A minibinder against a Pontixanthobacter DNA repair protein

The starting design is an 88-residue minibinder that rests a strand, a helix and several loops against a DNA repair protein from Pontixanthobacter, possibly a single domain of it. All structures and binding effects here are a model's presumably reasonable guesses, not measurements.

Target: MTFLTYLRERLCRGAKEHLLVIFCDRQGRYLEDAEMGWGTSHSIHLNIAQLFRRALSIDAASMVLAHNHPSGSCHPSEDDIEATRKLVSAGSLLGFEIKDHIIVTQKMAYSMRAGGQL

Starting design: MRRRRRRRRIPPAALRPARDEDVYVLTVHPRGADIDDEDAAVVAELLDEEDLDSDGNVGPFLEVLDEAREEFGPDYVPVVRYLPRADQ

This is the structural model for those sequences.
């Protein structure tokens, strides 16, 4: 199973935005994932303190964020970019790497890092 | 030197024909072009699904994007696309 198939299956469900956070060790190996932004058609919100508490409890060294756009557009919103940059800044102070933030649709995956937002 | 990915560059218009296998494609867009629109791409490359198989490792997918970013630079934006097989 490709990483993209995994993301599409986890995230592209119905009319809601879902956020998946994938925690990895120093070698980039999967440790755990968590879905955030439960249960509604609301915008995705990042709870930075919750993310880092979880990362520390499992000895993660990095994380990858991914969320879907039910609209089918893979353009990041300004809010998506700003929230991600705040997380990167907080991670830098803690020595913790935010590897990327991926936007997924049924047809596409966009990387904020490769797109120049991180 | 390690070049694990077997990518074939194709014209973006060649993405239109139906296929009998699911494929992944990297499209590359000039910055400011519509990344949702595959017709706005200036480069398309077929990605080998086995090279993207990560089974608990995000590294192969991120490596494809790192290679594209390094090759094309900041004036271009890569997007990975999923083209399902034509079967219904």
């Amino acid at each position: 199973m490709t990483f993209l198939t995994y993301l599409r299956e986890r995230l592209c469900r119905g009319a809601k935005e879902h956020l998946l956070v994938i925690f990895c060790d120093r070698q980039g190996r999967y440790l755990e994932d968590a879905e955030m932004g439960w249960g509604t058609s609301h915008s995705i919100h990042l709870n930075i303190a919750q993310l880092f508490r979880r990362a520390l409890s499992i000895d993660a060294a990095s994380m990858v964020l991914a969320h879907n756009h039910p609209s089918g557009s893979c353009h990041p919103s300004e809010d998506d970019i700003e929230a991600t940059r705040k997380l990167v800044s907080a991670g830098s102070l803690l020595g913790f790497e935010i590897k990327d933030h991926i936007i997924v649709t049924q047809k596409m995956a966009y990387s904020m890092r490769a797109g120049g937002q991180l | 030197m390690r070049r694990r990915r077997r990518r074939r560059r194709i014209p973006p218009a060649a993405l239109r024909p139906a296929r009998d296998e699911d494929v992944y494609v990297l499209t590359v867009h000039p910055r400011g072009a519509d990344i949702d629109d595959e017709d706005a791409a200036v480069v398309a490359e077929l990605l080998d699904e086995e090279d993207l198989d990560s089974d608990g490792n995000v590294g192969p997918f991120l490596e494809v994007l790192d290679e594209a970013r390094e090759e094309f630079g900041p004036d271009y934006v890569p997007v990975v696309r999923y083209l399902p097989r034509a079967d219904q």

The binder's third strand pairs with the target backbone, Val80 with target Ala109 and Tyr82 with target Lys107. Its second helix lays Val58 and Phe61 against target Phe3, while loop residues Ile35 and Asp36 sit around target Cys74. Each variant is built on the template, the best design so far.

Per the run, Arg31→Lys/Leu52→Val/Arg81→Leu appears to compromise predicted binding. In the binder's loops, Lys31 loses arginine's hydrogen bond to the target Gly115 backbone, while Val52 stays against target Thr2 and adds a backbone bond to Phe3. On the strand, Leu81 keeps target Met108 and reaches Lys107. The lost bond may outweigh these gains, but no mutation is isolated.

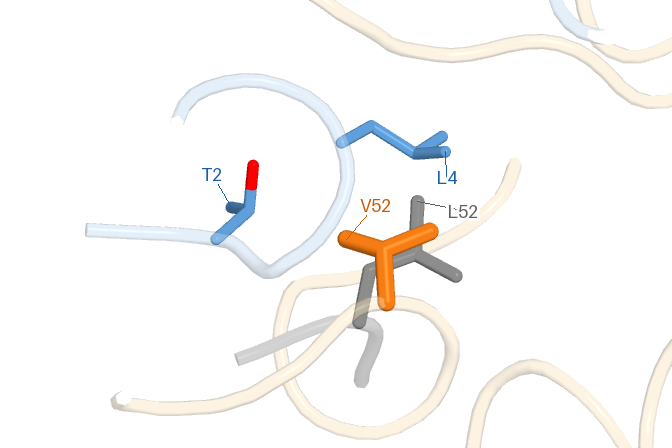
Leu52→Val near target Thr2 and Leu4, with the old side chain gray, the new one orange and target residues blue. These views use one predicted model apiece and draw its polar contacts as dashes; the text counts only contacts that most of the models share.

Here is the call for Asp55→Glu/Leu65→Pro: predicted binding is sharply down. Loop residue Asp55 only grazes target Met1, whereas helical Leu65 rests on target Ser111 and Ala114. Neither replacement holds a lasting contact. Proline lacks the backbone hydrogen that a helix needs, so it may distort the helix as well as remove packing.

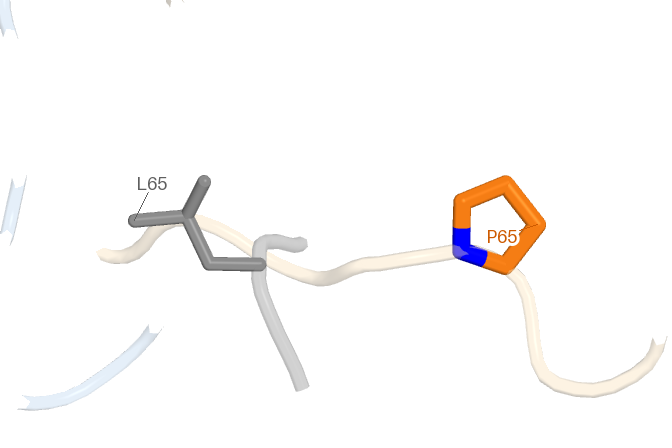
Leu65→Pro, with the old binder overlaid on the new pose and no target residue close enough to draw.

According to the prediction, Asp36→Trp/Asp55→Leu makes the binder much worse at holding the target. Asp36 hydrogen-bonds to target Ser73 and the Cys74 backbone. Tryptophan trades these bonds for one to target His75 and spreads over Cys74, His75, Pro76 and Tyr110, while binder Leu55 finds target Tyr6. Binder Ile35 loses target Cys74 and His75, suggesting that the large ring displaces its neighbor.

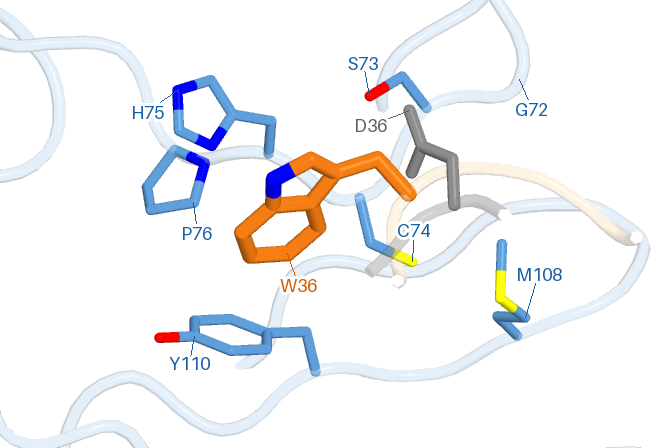
Asp36→Trp among target Ser73, Cys74, His75, Pro76 and Tyr110.

When Ile10→Arg/Gly56→Phe is introduced into the template, modelled binding declines. Loop position 10 has no stable contact in either form. Phe56, also in a loop, keeps glycine's backbone bond to target Tyr30 and adds packing against Thr2, Phe3, Tyr6 and Tyr30. Binder Tyr24 loses its hold on target Thr2, however, so the new packing may come at the expense of existing contacts.

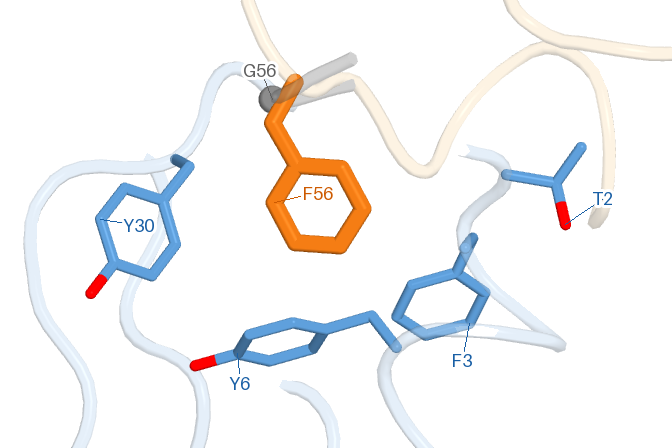
Gly56→Phe beside target Thr2, Phe3, Tyr6 and Tyr30.

Computationally, the binder carrying Leu65→Tyr/Asp66→Tyr binds favorably compared with the template. On the helix, Tyr65 retains target Ser111 and Ala114, extends to Ala109 and Tyr110, and hydrogen-bonds to the Ala109 backbone. Tyr66 exchanges a salt bridge with target Arg113 for packing against it, and bonds to Asp100 and the Lys99 backbone. A ring tipped with a hydroxyl plausibly suits this partly polar surface. Both mutations enter the template.

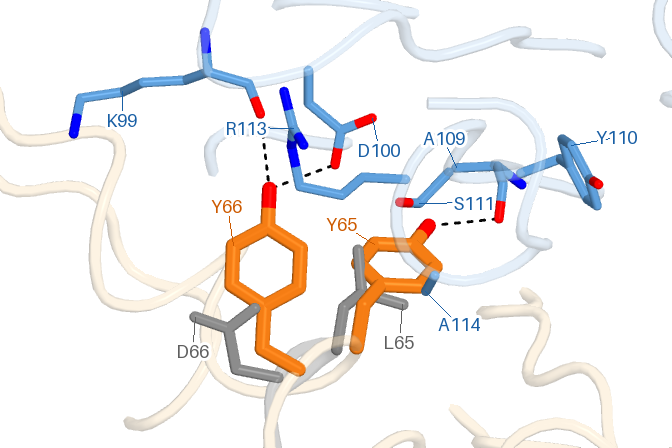
Leu65→Tyr/Asp66→Tyr with target Lys99, Asp100, Ala109, Tyr110 and Arg113.

Per the run, Asp36→Gln/Glu49→Arg/Pro78→Ala appears to compromise predicted binding severely. In the template, Asp36 bonds to target Ser73 and Cys74, loop residue Glu49 brushes target Thr2, and strand residue Pro78 lies against target Ala114. The variant cannot be placed reliably, so there are no new contacts to explain the loss.

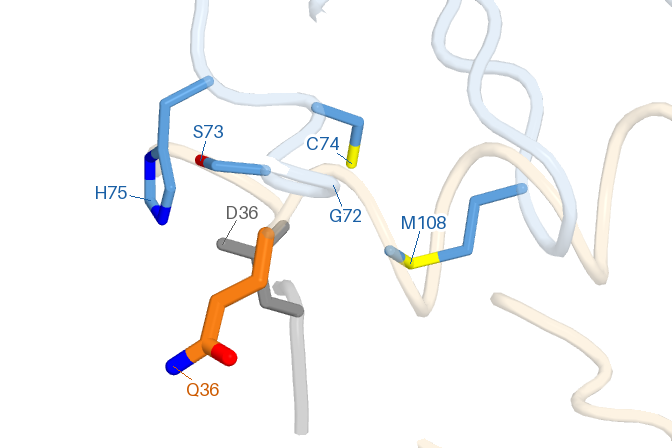
Asp36→Gln overlaid on the earlier pose, near target Ser73, Cys74 and Met108.

Here is the call for Asp53→Glu/Ser54→Asp/Pro78→Gly: expected binding is far down, and the binder's position becomes uncertain. Beforehand, loop residues Asp53 and Ser54 lie by target Met1 and Phe3 respectively, and Pro78 meets target Ala114. A charge beside phenylalanine could be costly, as could flexible glycine in the strand. Both variants that replace Pro78 fare badly, though each carries other mutations.

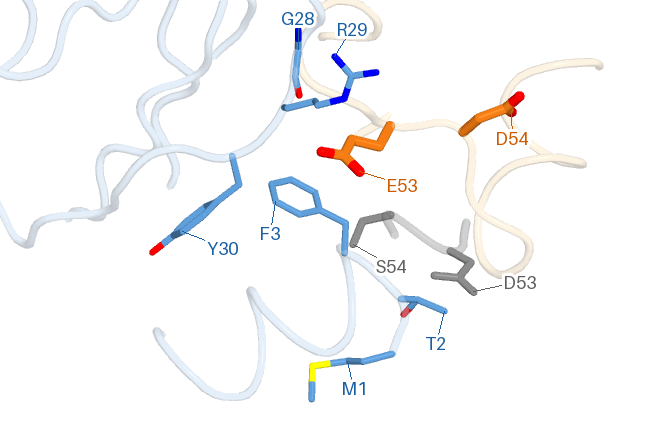
Ser54→Asp/Asp53→Glu overlaid on the earlier pose, near target Met1, Thr2 and Phe3.

According to the prediction, Val77→Met/Val79→Ser leaves the binder far worse at holding the target. The two valines of the third strand contact target Tyr110 and Met108 respectively, and no dependable arrangement emerges without them. Valine is nonpolar and favors strands, so its replacement may weaken both the packing and the backbone pairing nearby.

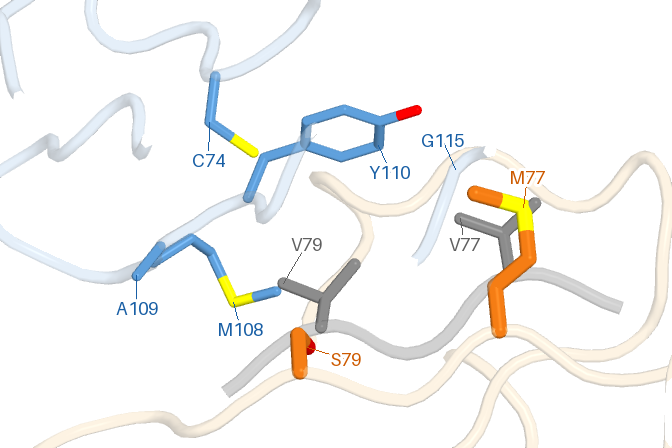
Val79→Ser/Val77→Met with target Cys74, Met108 and Tyr110.

When Asp36→Thr/Val79→Arg is introduced into the template, predicted binding declines steeply. Both original residues touch target Met108, and the model cannot settle where the variant sits. Threonine may fail to reproduce aspartate's hydrogen bonds, while arginine brings a long, charged side chain to a nonpolar contact.

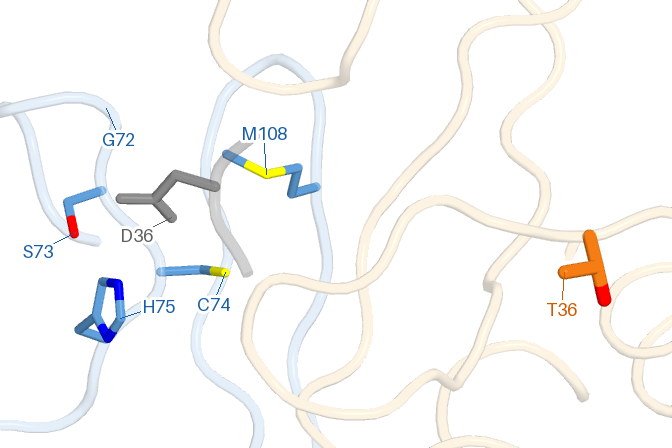
Asp36→Thr overlaid on the earlier pose, beside target Ser73, Cys74 and Met108.

Computationally, the binder carrying Val58→Tyr/Val80→Ala binds very unfavorably compared with the template. Helical Val58 nestles against target Phe3, Cys24 and Val64, with a backbone bond to Gly28. Tyrosine keeps only Phe3 of these and meets target Ile22 and Tyr30 instead, suggesting that it is too large for the original site. Ala80 preserves the backbone bond to target Ala109 but may support the strand less well.

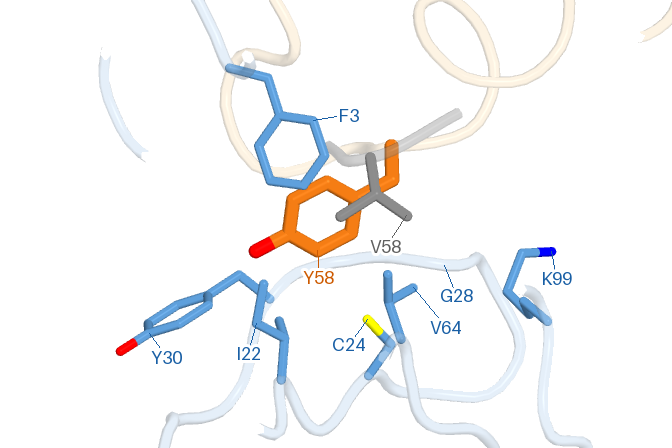
Val58→Tyr among target Phe3, Ile22, Cys24, Tyr30 and Val64.

Per the run, Ile35→Lys/Glu49→Leu/Tyr76→Glu appears to cut modelled binding heavily, leaving no trustworthy placement. In the template, Ile35 lies against target Cys74, His75 and Tyr110, whereas Glu49 only skims target Thr2 and strand residue Tyr76 has no persistent contact. Putting a charge in isoleucine's place is a plausible cause, although losing Tyr76 could also unsettle the binder's own fold.

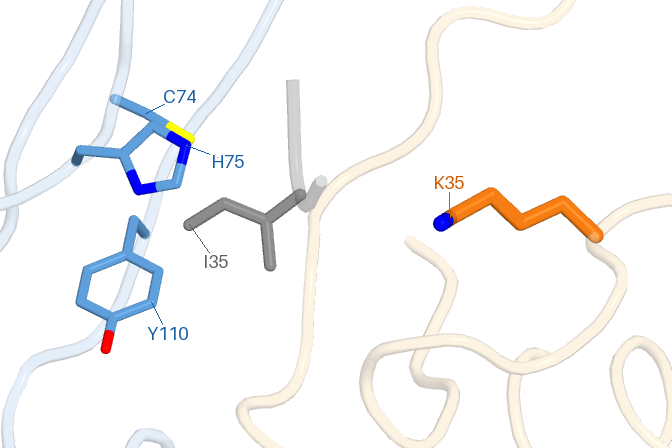
Ile35→Lys overlaid on the earlier pose, facing target Cys74, His75 and Tyr110.

Here is the call for Tyr24→Met/Phe61→Tyr: computed binding is down. On the first strand, Tyr24 leans on target Leu4 and hydrogen-bonds to Thr5; methionine loses the bond and scarcely reaches Leu4. On the helix, Phe61 contacts target Phe3, Leu4 and Ile102, but tyrosine shifts to Thr2 and Phe3. Its hydroxyl may be unwelcome in that hydrophobic patch, though either mutation could explain the decline.

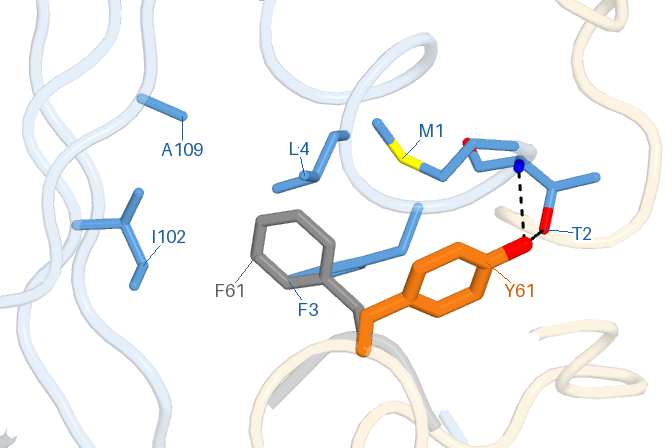
Phe61→Tyr near target Thr2, Phe3, Leu4 and Ile102.

According to the prediction, Ile35→Met/Asp53→Glu makes the binder much worse at holding the target. The new contacts are too uncertain to read. Asp53 has only a glancing contact with target Met1, so the likelier loss is the fit of branched Ile35 against target Cys74, His75 and Tyr110. Still, Asp53→Glu also appears in an earlier poor variant and cannot be cleared.

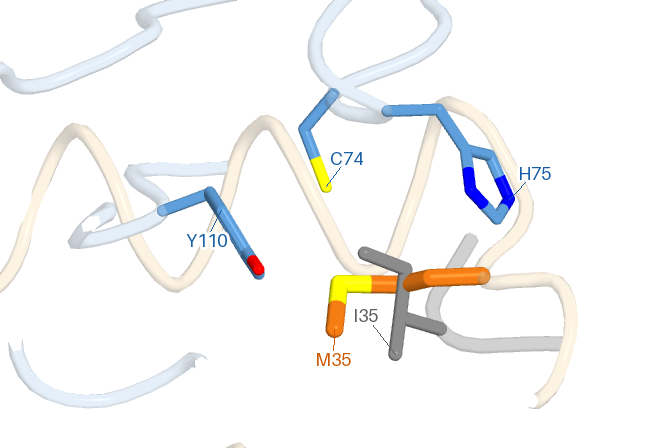
Ile35→Met overlaid on the earlier pose, beside target Cys74, His75 and Tyr110.

When Asp53→Gly/Asn57→Gly/Val80→Ile is introduced into the template, predicted binding improves. Gly53 replaces a faint touch on target Met1 with a backbone bond to Phe3, and neighboring binder Leu52 gains a backbone bond and packing with target Leu4. Gly57 gives up asparagine's contacts with target Gly28 and the Gln27 backbone, and just grazes Phe3. Ile80 keeps the strand's bond to target Ala109. Glycine's flexibility may let the loop pair more closely with the target's N-terminus. All three mutations are carried forward.

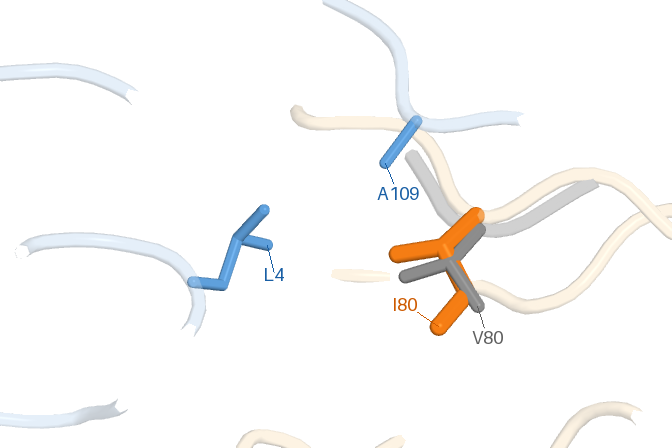
Val80→Ile with target Leu4 and Ala109.

Computationally, the binder carrying Tyr65→Phe/Tyr66→Leu/Ile80→Val binds comparably to the template. Phe65 covers target Ala109, Tyr110, Ser111 and Ala114, Leu66 stays against target Arg113, and Val80 keeps the strand pairing. The hydrogen bonds from both tyrosines disappear, which suggests that packing matters more here, unless the mutations offset one another. The template is unchanged.

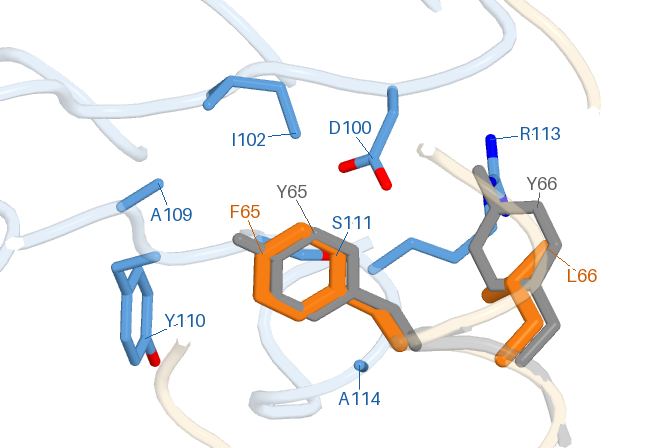
Tyr65→Phe/Tyr66→Leu with target Asp100, Ala109, Tyr110, Arg113 and Ala114.

Per the run, Glu45→Tyr/Gly59→Asn appears to be neutral for predicted binding. Position 45, on the second strand, makes no sustained contact before or after. On the helix, Gly59 hardly meets target Gly28, while asparagine hydrogen-bonds to target Lys99 and the Gln27 backbone. These bonds may merely replace ones made with water. Neither mutation is kept.

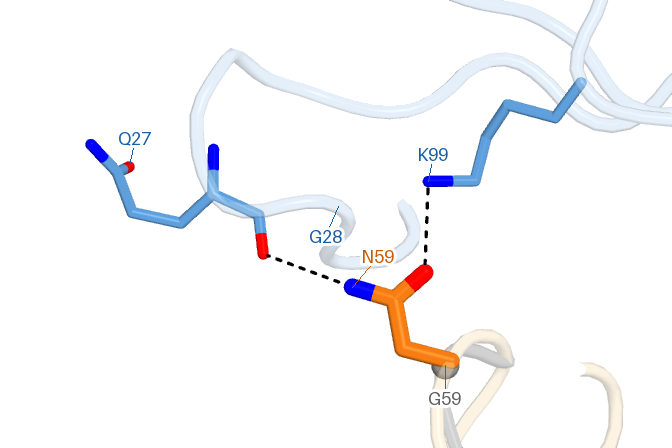
Gly59→Asn near target Gln27, Gly28 and Lys99.

Here is the call for Tyr24→Glu/Ser54→Ala: modelled binding is down by a wide margin, with no reliable bound structure. In the current template, Tyr24 rests on target Leu4 and hydrogen-bonds to Arg8, while Ser54 only brushes target Met1 and Thr2. Glutamate could in principle pair with that arginine, but it probably cannot replace the ring's packing.

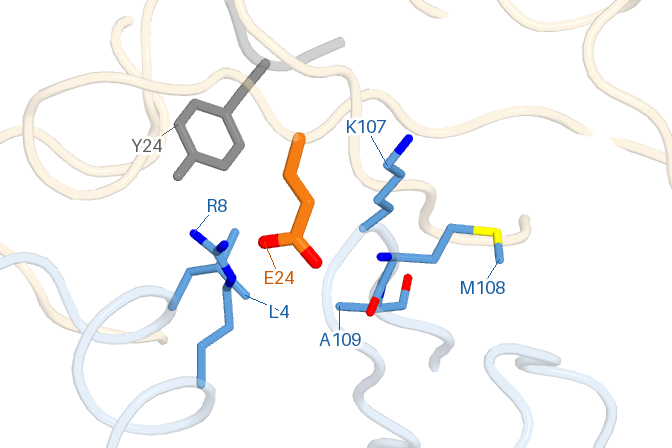
Tyr24→Glu overlaid on the earlier pose, near target Leu4, Arg8 and Lys107.

The best design overall carries Asp53→Gly/Asn57→Gly/Leu65→Tyr/Asp66→Tyr/Val80→Ile. It is predicted to bind far better than the starting design, with a confidently modelled interface.

Final design: MRRRRRRRRIPPAALRPARDEDVYVLTVHPRGADIDDEDAAVVAELLDEEDLGSDGGVGPFLEVYYEAREEFGPDYVPVIRYLPRADQ

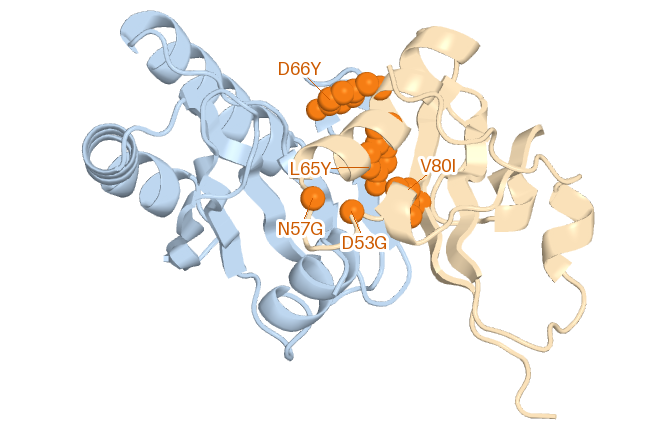
The whole final complex, with the target pale blue, the binder pale orange and side chains that differ from the start as orange spheres.

The predictions favor a binder that pairs backbones with the target in two places and packs a helix alongside, although every preference is inferred from mutations made in groups. One pairing joins the third strand to target Lys107 and Ala109, supported by binder Val77, Pro78, Val79 and a branched valine or isoleucine at 80. The other joins binder loop positions 52 and 53 to target Phe3 and Leu4, apparently helped by a glycine-rich loop.

On the binder's helix, the predictions favor compact Val58 and nonpolar Phe61 against the patch around target Phe3, an aromatic ring at 65, and tyrosine or leucine at 66 against target Arg113. Elsewhere they favor keeping Tyr24 on target Leu4, and branched Ile35 with small, hydrogen-bonding Asp36 at the target's Ser73 to His75 loop. They disfavor proline at binder position 65, charge at 24, 35 or 79, and large rings at 36, 56 or 58. Added contacts alone do not ensure better predicted binding, especially when they displace existing ones.